# Substitutions in an antibody Fv designed against a plant U-box domain

The target is the U-box domain of putative U-box domain-containing protein 53 from Arabidopsis thaliana.

Target sequence: QPPSHFFCPLLKDVMKEPCIAADGYTYDRRAIEEWMENHRTSPVTNSPLQNVNLLPNHTLYAAIVEWRNRNQ

Starting Fv, with heavy (HC) and light (LC) chains each numbered sequentially: VH: QVQLVQSGAEVKKPGSSVKVSCKASGGLSNDYRYSWVRQAPGQGLEYLGYIILLARHINYNEKFKGRVTITADKSTSTAYMELSSLRSEDTAVYYCARFDPLPASADYDVDVWGQGTMVTVSS VL: DVVMTQSPLSLPVTLGQPASISCRSSQSLLSSIGDNDLNWFQQRPGQSPRRLIYKASNRASGVPDRFSGSGSGTDFTLKISRVEAEDVGVYYCMQDLFPPDTFGQGTKLEIK

Structure prediction before any mutation:
Amino acid sequence: QPPSHFFCPLLKDVMKEPCIAADGYTYDRRAIEEWMENHRTSPVTNSPLQNVNLLPNHTLYAAIVEWRNRNQ
Amino acid sequence: QVQLVQSGAEVKKPGSSVKVSCKASGGLSNDYRYSWVRQAPGQGLEYLGYIILLARHINYNEKFKGRVTITADKSTSTAYMELSSLRSEDTAVYYCARFDPLPASADYDVDVWGQGTMVTVSS
Amino acid sequence: DVVMTQSPLSLPVTLGQPASISCRSSQSLLSSIGDNDLNWFQQRPGQSPRRLIYKASNRASGVPDRFSGSGSGTDFTLKISRVEAEDVGVYYCMQDLFPPDTFGQGTKLEIK
Repeated sequence: QPPSHFFCPLLKDVMKEPCIAADGYTYDRRAIEEWMENHRTSPVTNSPLQNVNLLPNHTLYAAIVEWRNRNQ
Repeated sequence: QVQLVQSGAEVKKPGSSVKVSCKASGGLSNDYRYSWVRQAPGQGLEYLGYIILLARHINYNEKFKGRVTITADKSTSTAYMELSSLRSEDTAVYYCARFDPLPASADYDVDVWGQGTMVTVSS
Repeated sequence: DVVMTQSPLSLPVTLGQPASISCRSSQSLLSSIGDNDLNWFQQRPGQSPRRLIYKASNRASGVPDRFSGSGSGTDFTLKISRVEAEDVGVYYCMQDLFPPDTFGQGTKLEIK
């Protein structure tokens, strides 16, 4: 089983492209991008997002890839 | 008052396929997860998978890998579950349910369940 | 897959008395955002299931306050403070942290 922090809060599945949103939480890019088309609130806290910028979470991405390679 | 109305009961032979429909009276929403759960006679609940229209994400229970296909058609407000290569142990009532509102919902709504579709696989 | 183990599997209760159902998971259900992703469902005879409790302790809309959930990590409990005739049915715990979602075996509650 993957660590729980590999899971996207929106998709409830292991992230393919983890990105940090303005709320400090990490989501799969495709999910949070589509979310922000119709919402300006955090999916986790329901508080307003200060901006719509996304930062790649490279460290988490590397951890997910390492986990997948180890468990093949 | 949202309702999920499922297609009618089916009797199938082993090796065939069944496709169960689930029509949402208020339409399919990007803000919810649509799940499929089955229950064999006298048995407990077993999860098949879900679809989230947000990002068109689908997750399947690996127990059914290659046999289950979950789809949705927003234009007809209908979700589908197809189970192929049917076996006698697939005899069950199949439920669709609208689960887990995404957090933007003002209230965490009560789940909506379809009435169930009996699928009988006779060998 | 995460294994969910319920106890007891059969629960005869005198009307008006409390009932308690235990659920244990093979892995911690504490998510990265701080929620325990444990749910309780009720299935009355001949009906579709319905969710009673989500995130271990929150009652779903329309669920009477005699139902309560507690626990964290791997050990969870559903309590009914005073059992009523309408509470007859099968109760399932379910985890939705680790795909696939998995259910406990069910606890059949009956009025004795």

All structures and binding effects described here are computed, not measured.

## HC p.Pro101Ile and LC p.Leu97Val

This mutant is predicted to bind better than the starting design. In CDR-H3, HC Pro101 has no steady target contact, whereas isoleucine lays its hydrophobic side chain against target Leu10. In CDR-L3, shortening LC Leu97 to valine loosens its contact with target Ser4. Elsewhere, HC Ala104 gains a backbone hydrogen bond with target Pro43 and packs against Val44, and the LC Leu30 backbone bonds to target Ser4.

Covering Leu10 plausibly helps, but neither substitution is tested alone. Both are carried forward in the current lead.

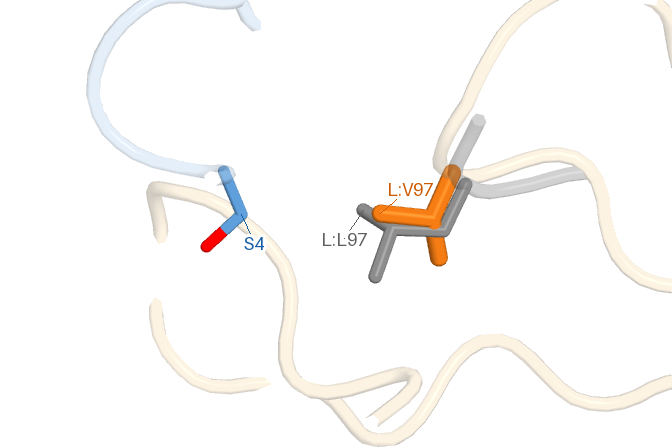
LC p.Leu97Val beside target Ser4, with the old side chain gray, the new one orange and the target residue blue. Dashes in these pictures mark polar contacts in a single prediction; only those that persist from model to model count as bonds in the text.

## LC p.Ile33Phe and LC p.Pro99Thr

Predicted binding is weaker with this pair than for the current lead. In CDR-L1, LC Phe33 meets the same target residues as isoleucine: Pro9, Tyr25 and Val44. LC Thr99 trades proline's packing against target Phe7 for a hydrogen bond to the Lys12 backbone, and HC Ala104 loses its hold on target Pro43, Thr45 and Asn46. The new bond may not repay the lost packing, or the aromatic ring may fit poorly. Neither substitution is kept.

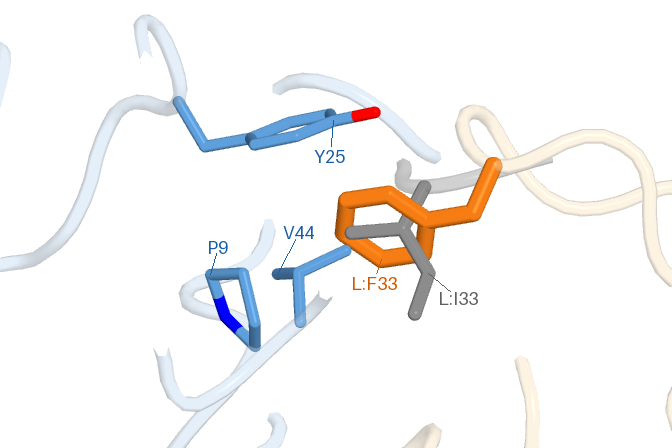
LC p.Ile33Phe with target Pro9, Tyr25 and Val44.

## HC p.Tyr50Asn and HC p.Ala55Tyr

Together, these CDR-H2 substitutions are predicted to be neutral. HC Tyr50 hydrogen-bonds to the backbone of target Leu11, while the shorter asparagine makes no lasting contact. HC Tyr55 spreads over target Leu10, Leu11, Ala31 and Glu34, keeping alanine's backbone bond to Arg30 but not the one to Glu34. HC Arg56 gains a salt bridge to target Glu34, while HC Leu54 leaves target Leu10 and Ala31. Gains and losses seem to cancel, and the current lead stands.

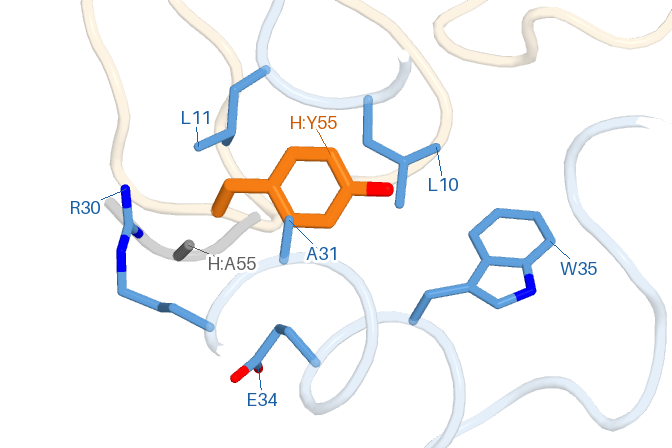
HC p.Ala55Tyr with target Leu10, Leu11, Arg30, Ala31, Glu34 and Trp35.

## HC p.Asp31Val

This CDR-H1 substitution is predicted to stabilize the complex slightly. HC Asp31 only grazes target Trp35 and His39, and valine only grazes Trp35. In CDR-H3, HC Pro103 settles against target Val44, while HC Ile101 slips off target Leu10. A nonpolar side chain may suit the neighborhood of a tryptophan better than a carboxylate, though such faint contacts are thin evidence. The mutant becomes the current lead.

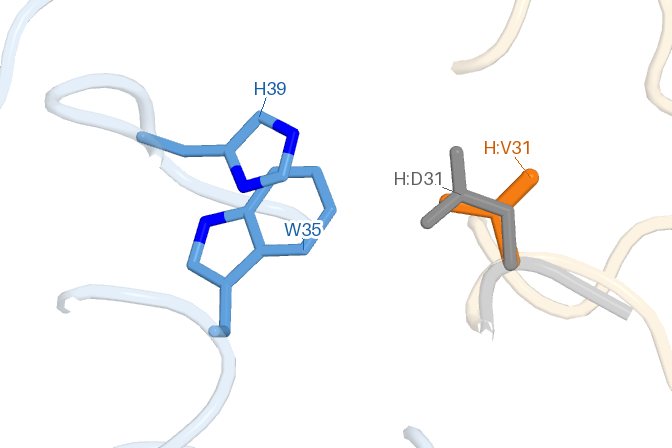
HC p.Asp31Val near target Trp35 and His39.

## HC p.Ile52Val

Predicted binding is essentially unchanged by this CDR-H2 substitution. Valine is one carbon smaller than isoleucine but still rests on target Leu11, so either branched side chain appears adequate. Gains elsewhere, including the return of HC Ile101 to target Leu10, bring no net advantage. The current lead keeps HC Ile52.

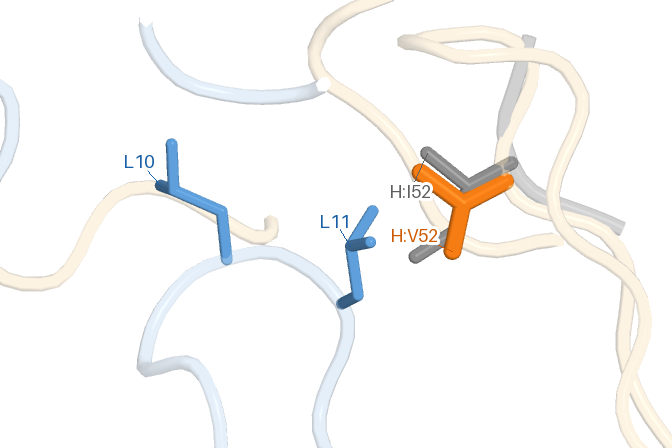
HC p.Ile52Val with target Leu10 and Leu11.

## HC p.Asp100Asn

The mutant is predicted to bind slightly more tightly. Neither aspartate nor asparagine at this CDR-H3 position contacts the target steadily, so the effect is probably indirect. Its neighbor HC Ile101 regains target Leu10, while HC Ala104 loses target Asn46. Removing a charge while preserving size may help the loop settle. The substitution joins the current lead.

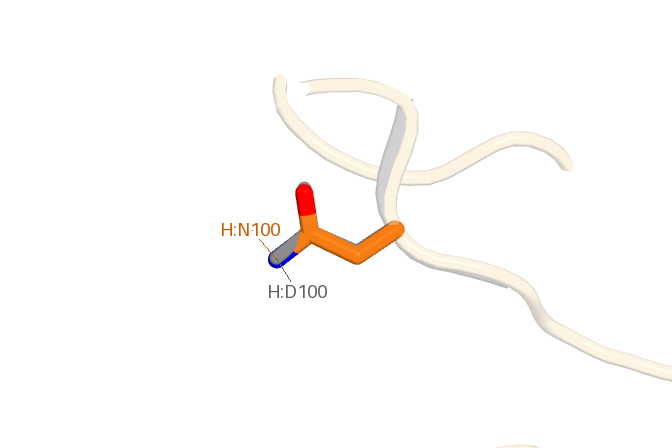
HC p.Asp100Asn, with no target residue close enough to be drawn.

## LC p.Asp37Thr and LC p.Pro99Phe

This combination is predicted to be neutral. Threonine cannot form the salt bridge that LC Asp37, in CDR-L1, makes with target Lys12, and the bridge from LC Asp96 to that lysine also disappears. LC Phe99 merely brushes target Phe7 and Lys12, where proline sits against Phe7. HC Tyr50 gains a bond to the target Lys12 backbone.

The contacts do not explain why these losses cost so little, although salt bridges often yield little once the cost of shedding water is paid. The current lead is retained.

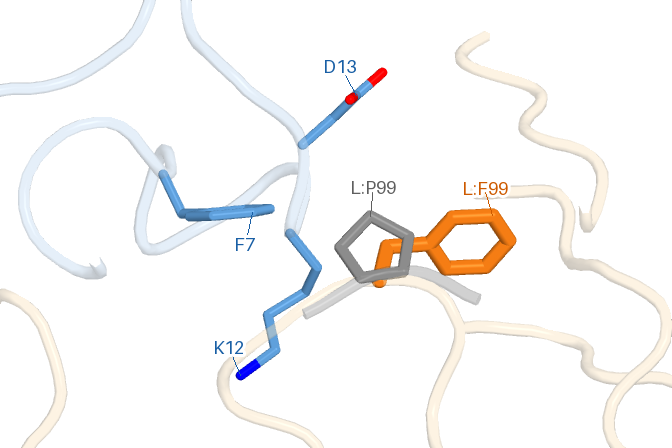
LC p.Pro99Phe with target Phe7, Lys12 and Asp13.

## HC p.Leu102Val and HC p.Ala104Gly

Trimming these CDR-H3 residues leaves predicted binding about the same. HC Val102 preserves leucine's contacts with target Trp35 and Pro43. HC Gly104 exchanges alanine's packing against target Thr45 for a backbone hydrogen bond with Pro43. That bond may offset packing lost elsewhere, including that of HC Leu54 on target Trp35 and HC Pro103 on target Val44. The pair is not carried forward.

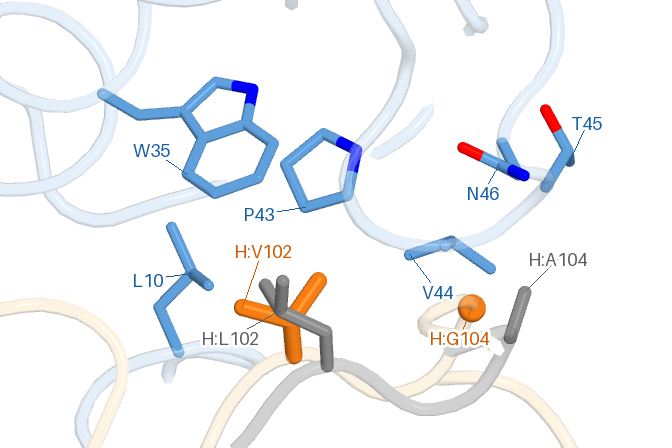
HC p.Leu102Val and HC p.Ala104Gly with target Leu10, Trp35 and Pro43 through Asn46.

## HC p.Tyr50Lys and HC p.Pro103Ile

These substitutions are predicted to destabilize the complex. HC Lys50 lacks tyrosine's bond to the target Leu11 backbone and brings a positive charge near target Lys12. HC Ile103 only skims target Pro43 and Val44, whereas proline packs against Val44. HC Asn59 also loses its bond to target Asp13, and HC Ile101 leaves target Leu10. Either substitution could be responsible, and the current lead takes neither.

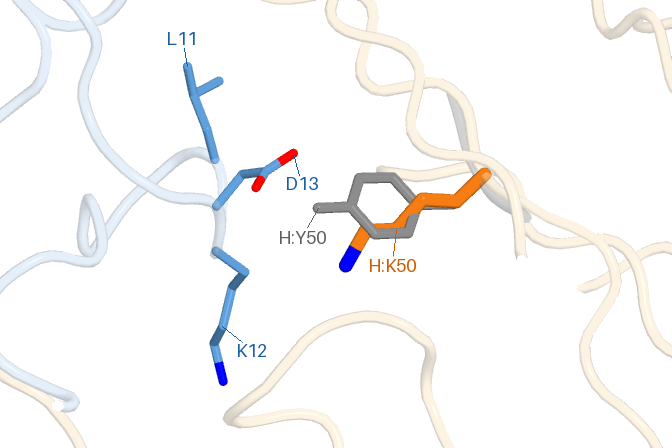
HC p.Tyr50Lys with target Leu11, Lys12 and Asp13.

## LC p.Ile33Phe

On its own, this substitution is predicted to bind far worse than the current lead. Phenylalanine again touches target Pro9, Tyr25 and Val44, just as isoleucine does, so its partners alone do not explain the drop. The losses lie elsewhere: LC Leu30 no longer bonds to target Ser4, HC Ile101 leaves target Leu10, and HC His57 stops packing against target Arg30.

The larger, rigid ring may fit this patch only by shifting the Fv, which would also be consistent with the earlier mutant containing it. LC Ile33 stays.

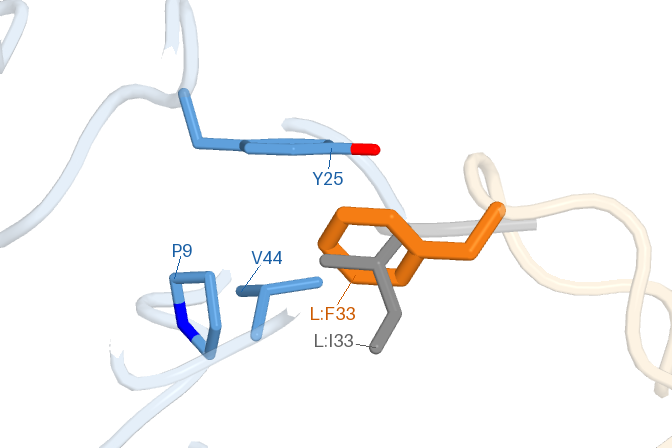
LC p.Ile33Phe beside target Pro9, Tyr25 and Val44.

## HC p.Pro103Phe

An aromatic residue at this CDR-H3 position is predicted to be deleterious. Like proline, it lies against target Val44, but the salt bridge from LC Asp96 to target Lys12 is lost, as is the packing of HC His57 against target Arg30. Proline restricts the backbone, and that restraint may matter more here than added hydrophobic surface. The current lead is unchanged.

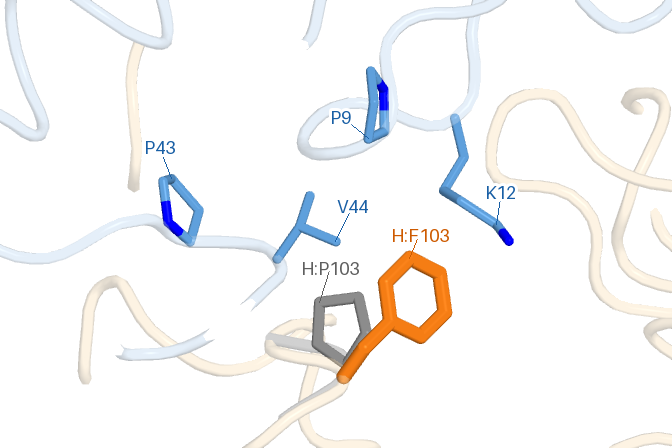
HC p.Pro103Phe with target Pro9, Lys12, Pro43 and Val44.

## HC p.Pro103Met

With methionine at the same position, the Fv is predicted to bind more weakly. The flexible side chain gives up target Val44 and makes only glancing contact with Pro43 and Asn46. HC Ala104 moves from target Thr45 to Trp35 and Pro43, and LC Asp96 loses its backbone bond to target Lys12. This rearrangement supports the inference that proline holds the loop in a useful shape, and HC Pro103 remains.

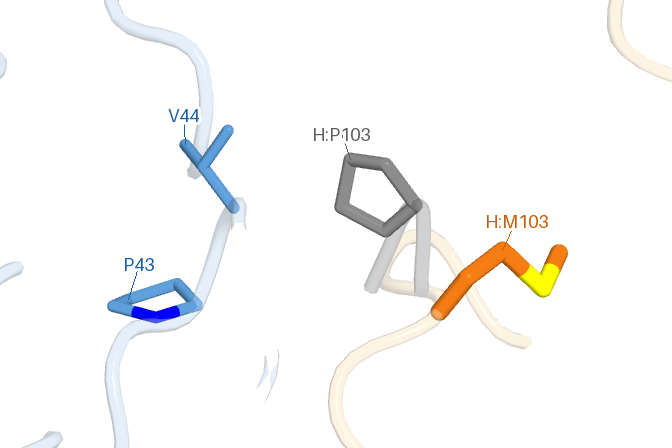
HC p.Pro103Met with target Pro43 and Val44.

## HC p.Asn59Ala and LC p.Ser31Gln

Predicted binding is much weaker for this mutant. Alanine removes the amide with which HC Asn59, in CDR-H2, hydrogen-bonds to target Asp13. LC residue 31 hardly reaches target Ser4 as either serine or glutamine, but its CDR-L1 neighbors lose hydrogen bonds: LC Leu30 to target Ser4, and LC Ser32 to the target Phe7 backbone. HC Pro103 also leaves target Val44. The cost may come from the missing amide, a disturbed CDR-L1 or both. Neither substitution is kept.

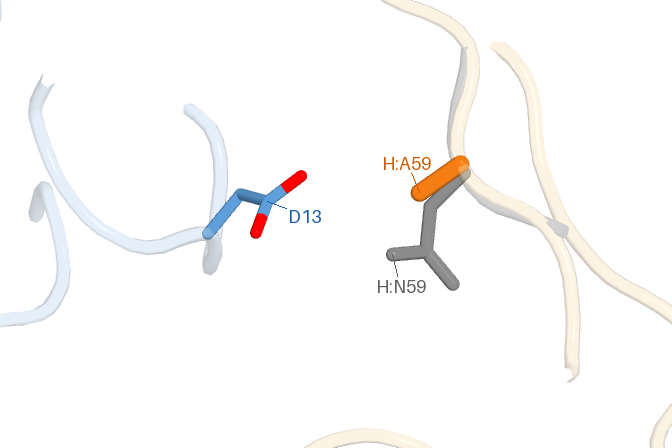
HC p.Asn59Ala beside target Asp13.

## HC p.Ala55Arg and HC p.Leu102Phe

The double mutant is predicted to bind worse. HC Arg55 still packs against target Arg30, placing like charges together, but lacks alanine's backbone bonds to Arg30 and Glu34. HC Phe102 keeps target Trp35, leaves Pro43 and extends over Leu10, Ala31 and Glu34. HC Leu54 loses target Leu10 and Trp35, suggesting that the ring competes for surface already covered. New bonds from HC Arg33 to the target backbone apparently do not compensate. The two effects cannot be separated, and the current lead stands.

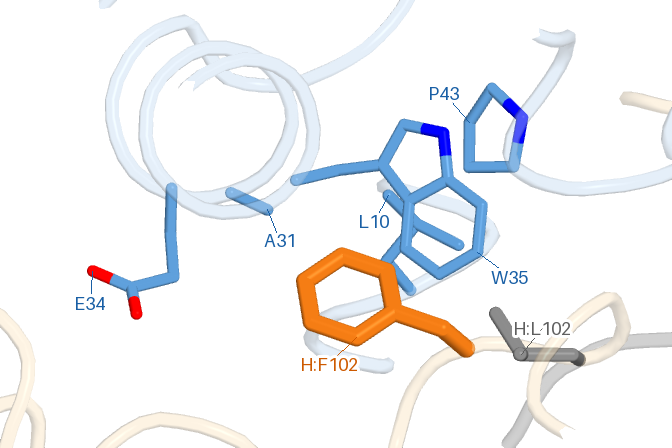
HC p.Leu102Phe with target Leu10, Ala31, Glu34, Trp35 and Pro43.

## HC p.Asp31Val, p.Asp100Asn and p.Pro101Ile with LC p.Leu97Val

The best design overall carries these four substitutions. It is predicted to bind far better than the starting Fv, and its interface is modelled with confidence.

Final sequence: VH: QVQLVQSGAEVKKPGSSVKVSCKASGGLSNVYRYSWVRQAPGQGLEYLGYIILLARHINYNEKFKGRVTITADKSTSTAYMELSSLRSEDTAVYYCARFNILPASADYDVDVWGQGTMVTVSS VL: DVVMTQSPLSLPVTLGQPASISCRSSQSLLSSIGDNDLNWFQQRPGQSPRRLIYKASNRASGVPDRFSGSGSGTDFTLKISRVEAEDVGVYYCMQDVFPPDTFGQGTKLEIK

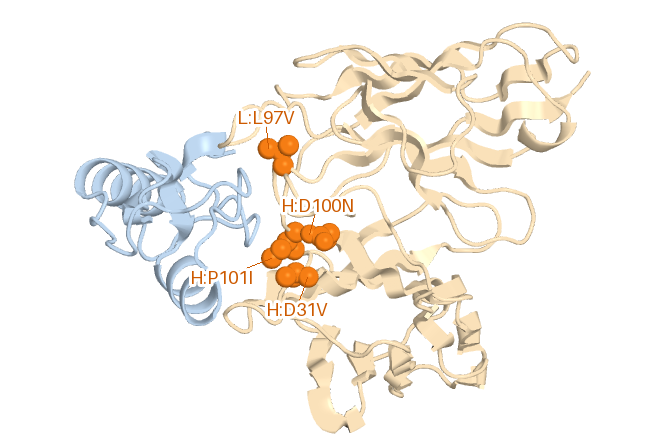
The final complex, with the target pale blue, the binder pale orange and the side chains that differ from the start as orange spheres.

## What the predictions favor

The predictions favor aliphatic side chains over the target's hydrophobic surface. HC Ile52, Leu54, Ile101 and Leu102 together cover target Leu10, Leu11 and Trp35, with valine tolerated at HC 52 and, in a paired mutant, at HC 102. LC Ile33 fits the target patch of Pro9, Tyr25 and Val44, with HC Pro103 also resting on Val44. LC Phe98 and Pro99 cover target Phe7.

Around this packing, the favored design keeps hydrogen bonds from HC His57 and Asn59 to target Asp13, from the HC Ala55 backbone to target Arg30 and Glu34, and from CDR-L1 to target Ser4 and Phe7. Uncharged residues are slightly preferred to aspartate at HC 31 and 100. The salt bridges to target Lys12 appear less critical, since a mutant lacking them is predicted to be neutral.

The clearest things to avoid are phenylalanine at LC 33 and large hydrophobic replacements for HC Pro103. The predictions also disfavor HC p.Asn59Ala with LC p.Ser31Gln, and HC p.Ala55Arg with HC p.Leu102Phe, though only as pairs. Where this target's surface is already covered, extra bulk brings no predicted gain in these mutants.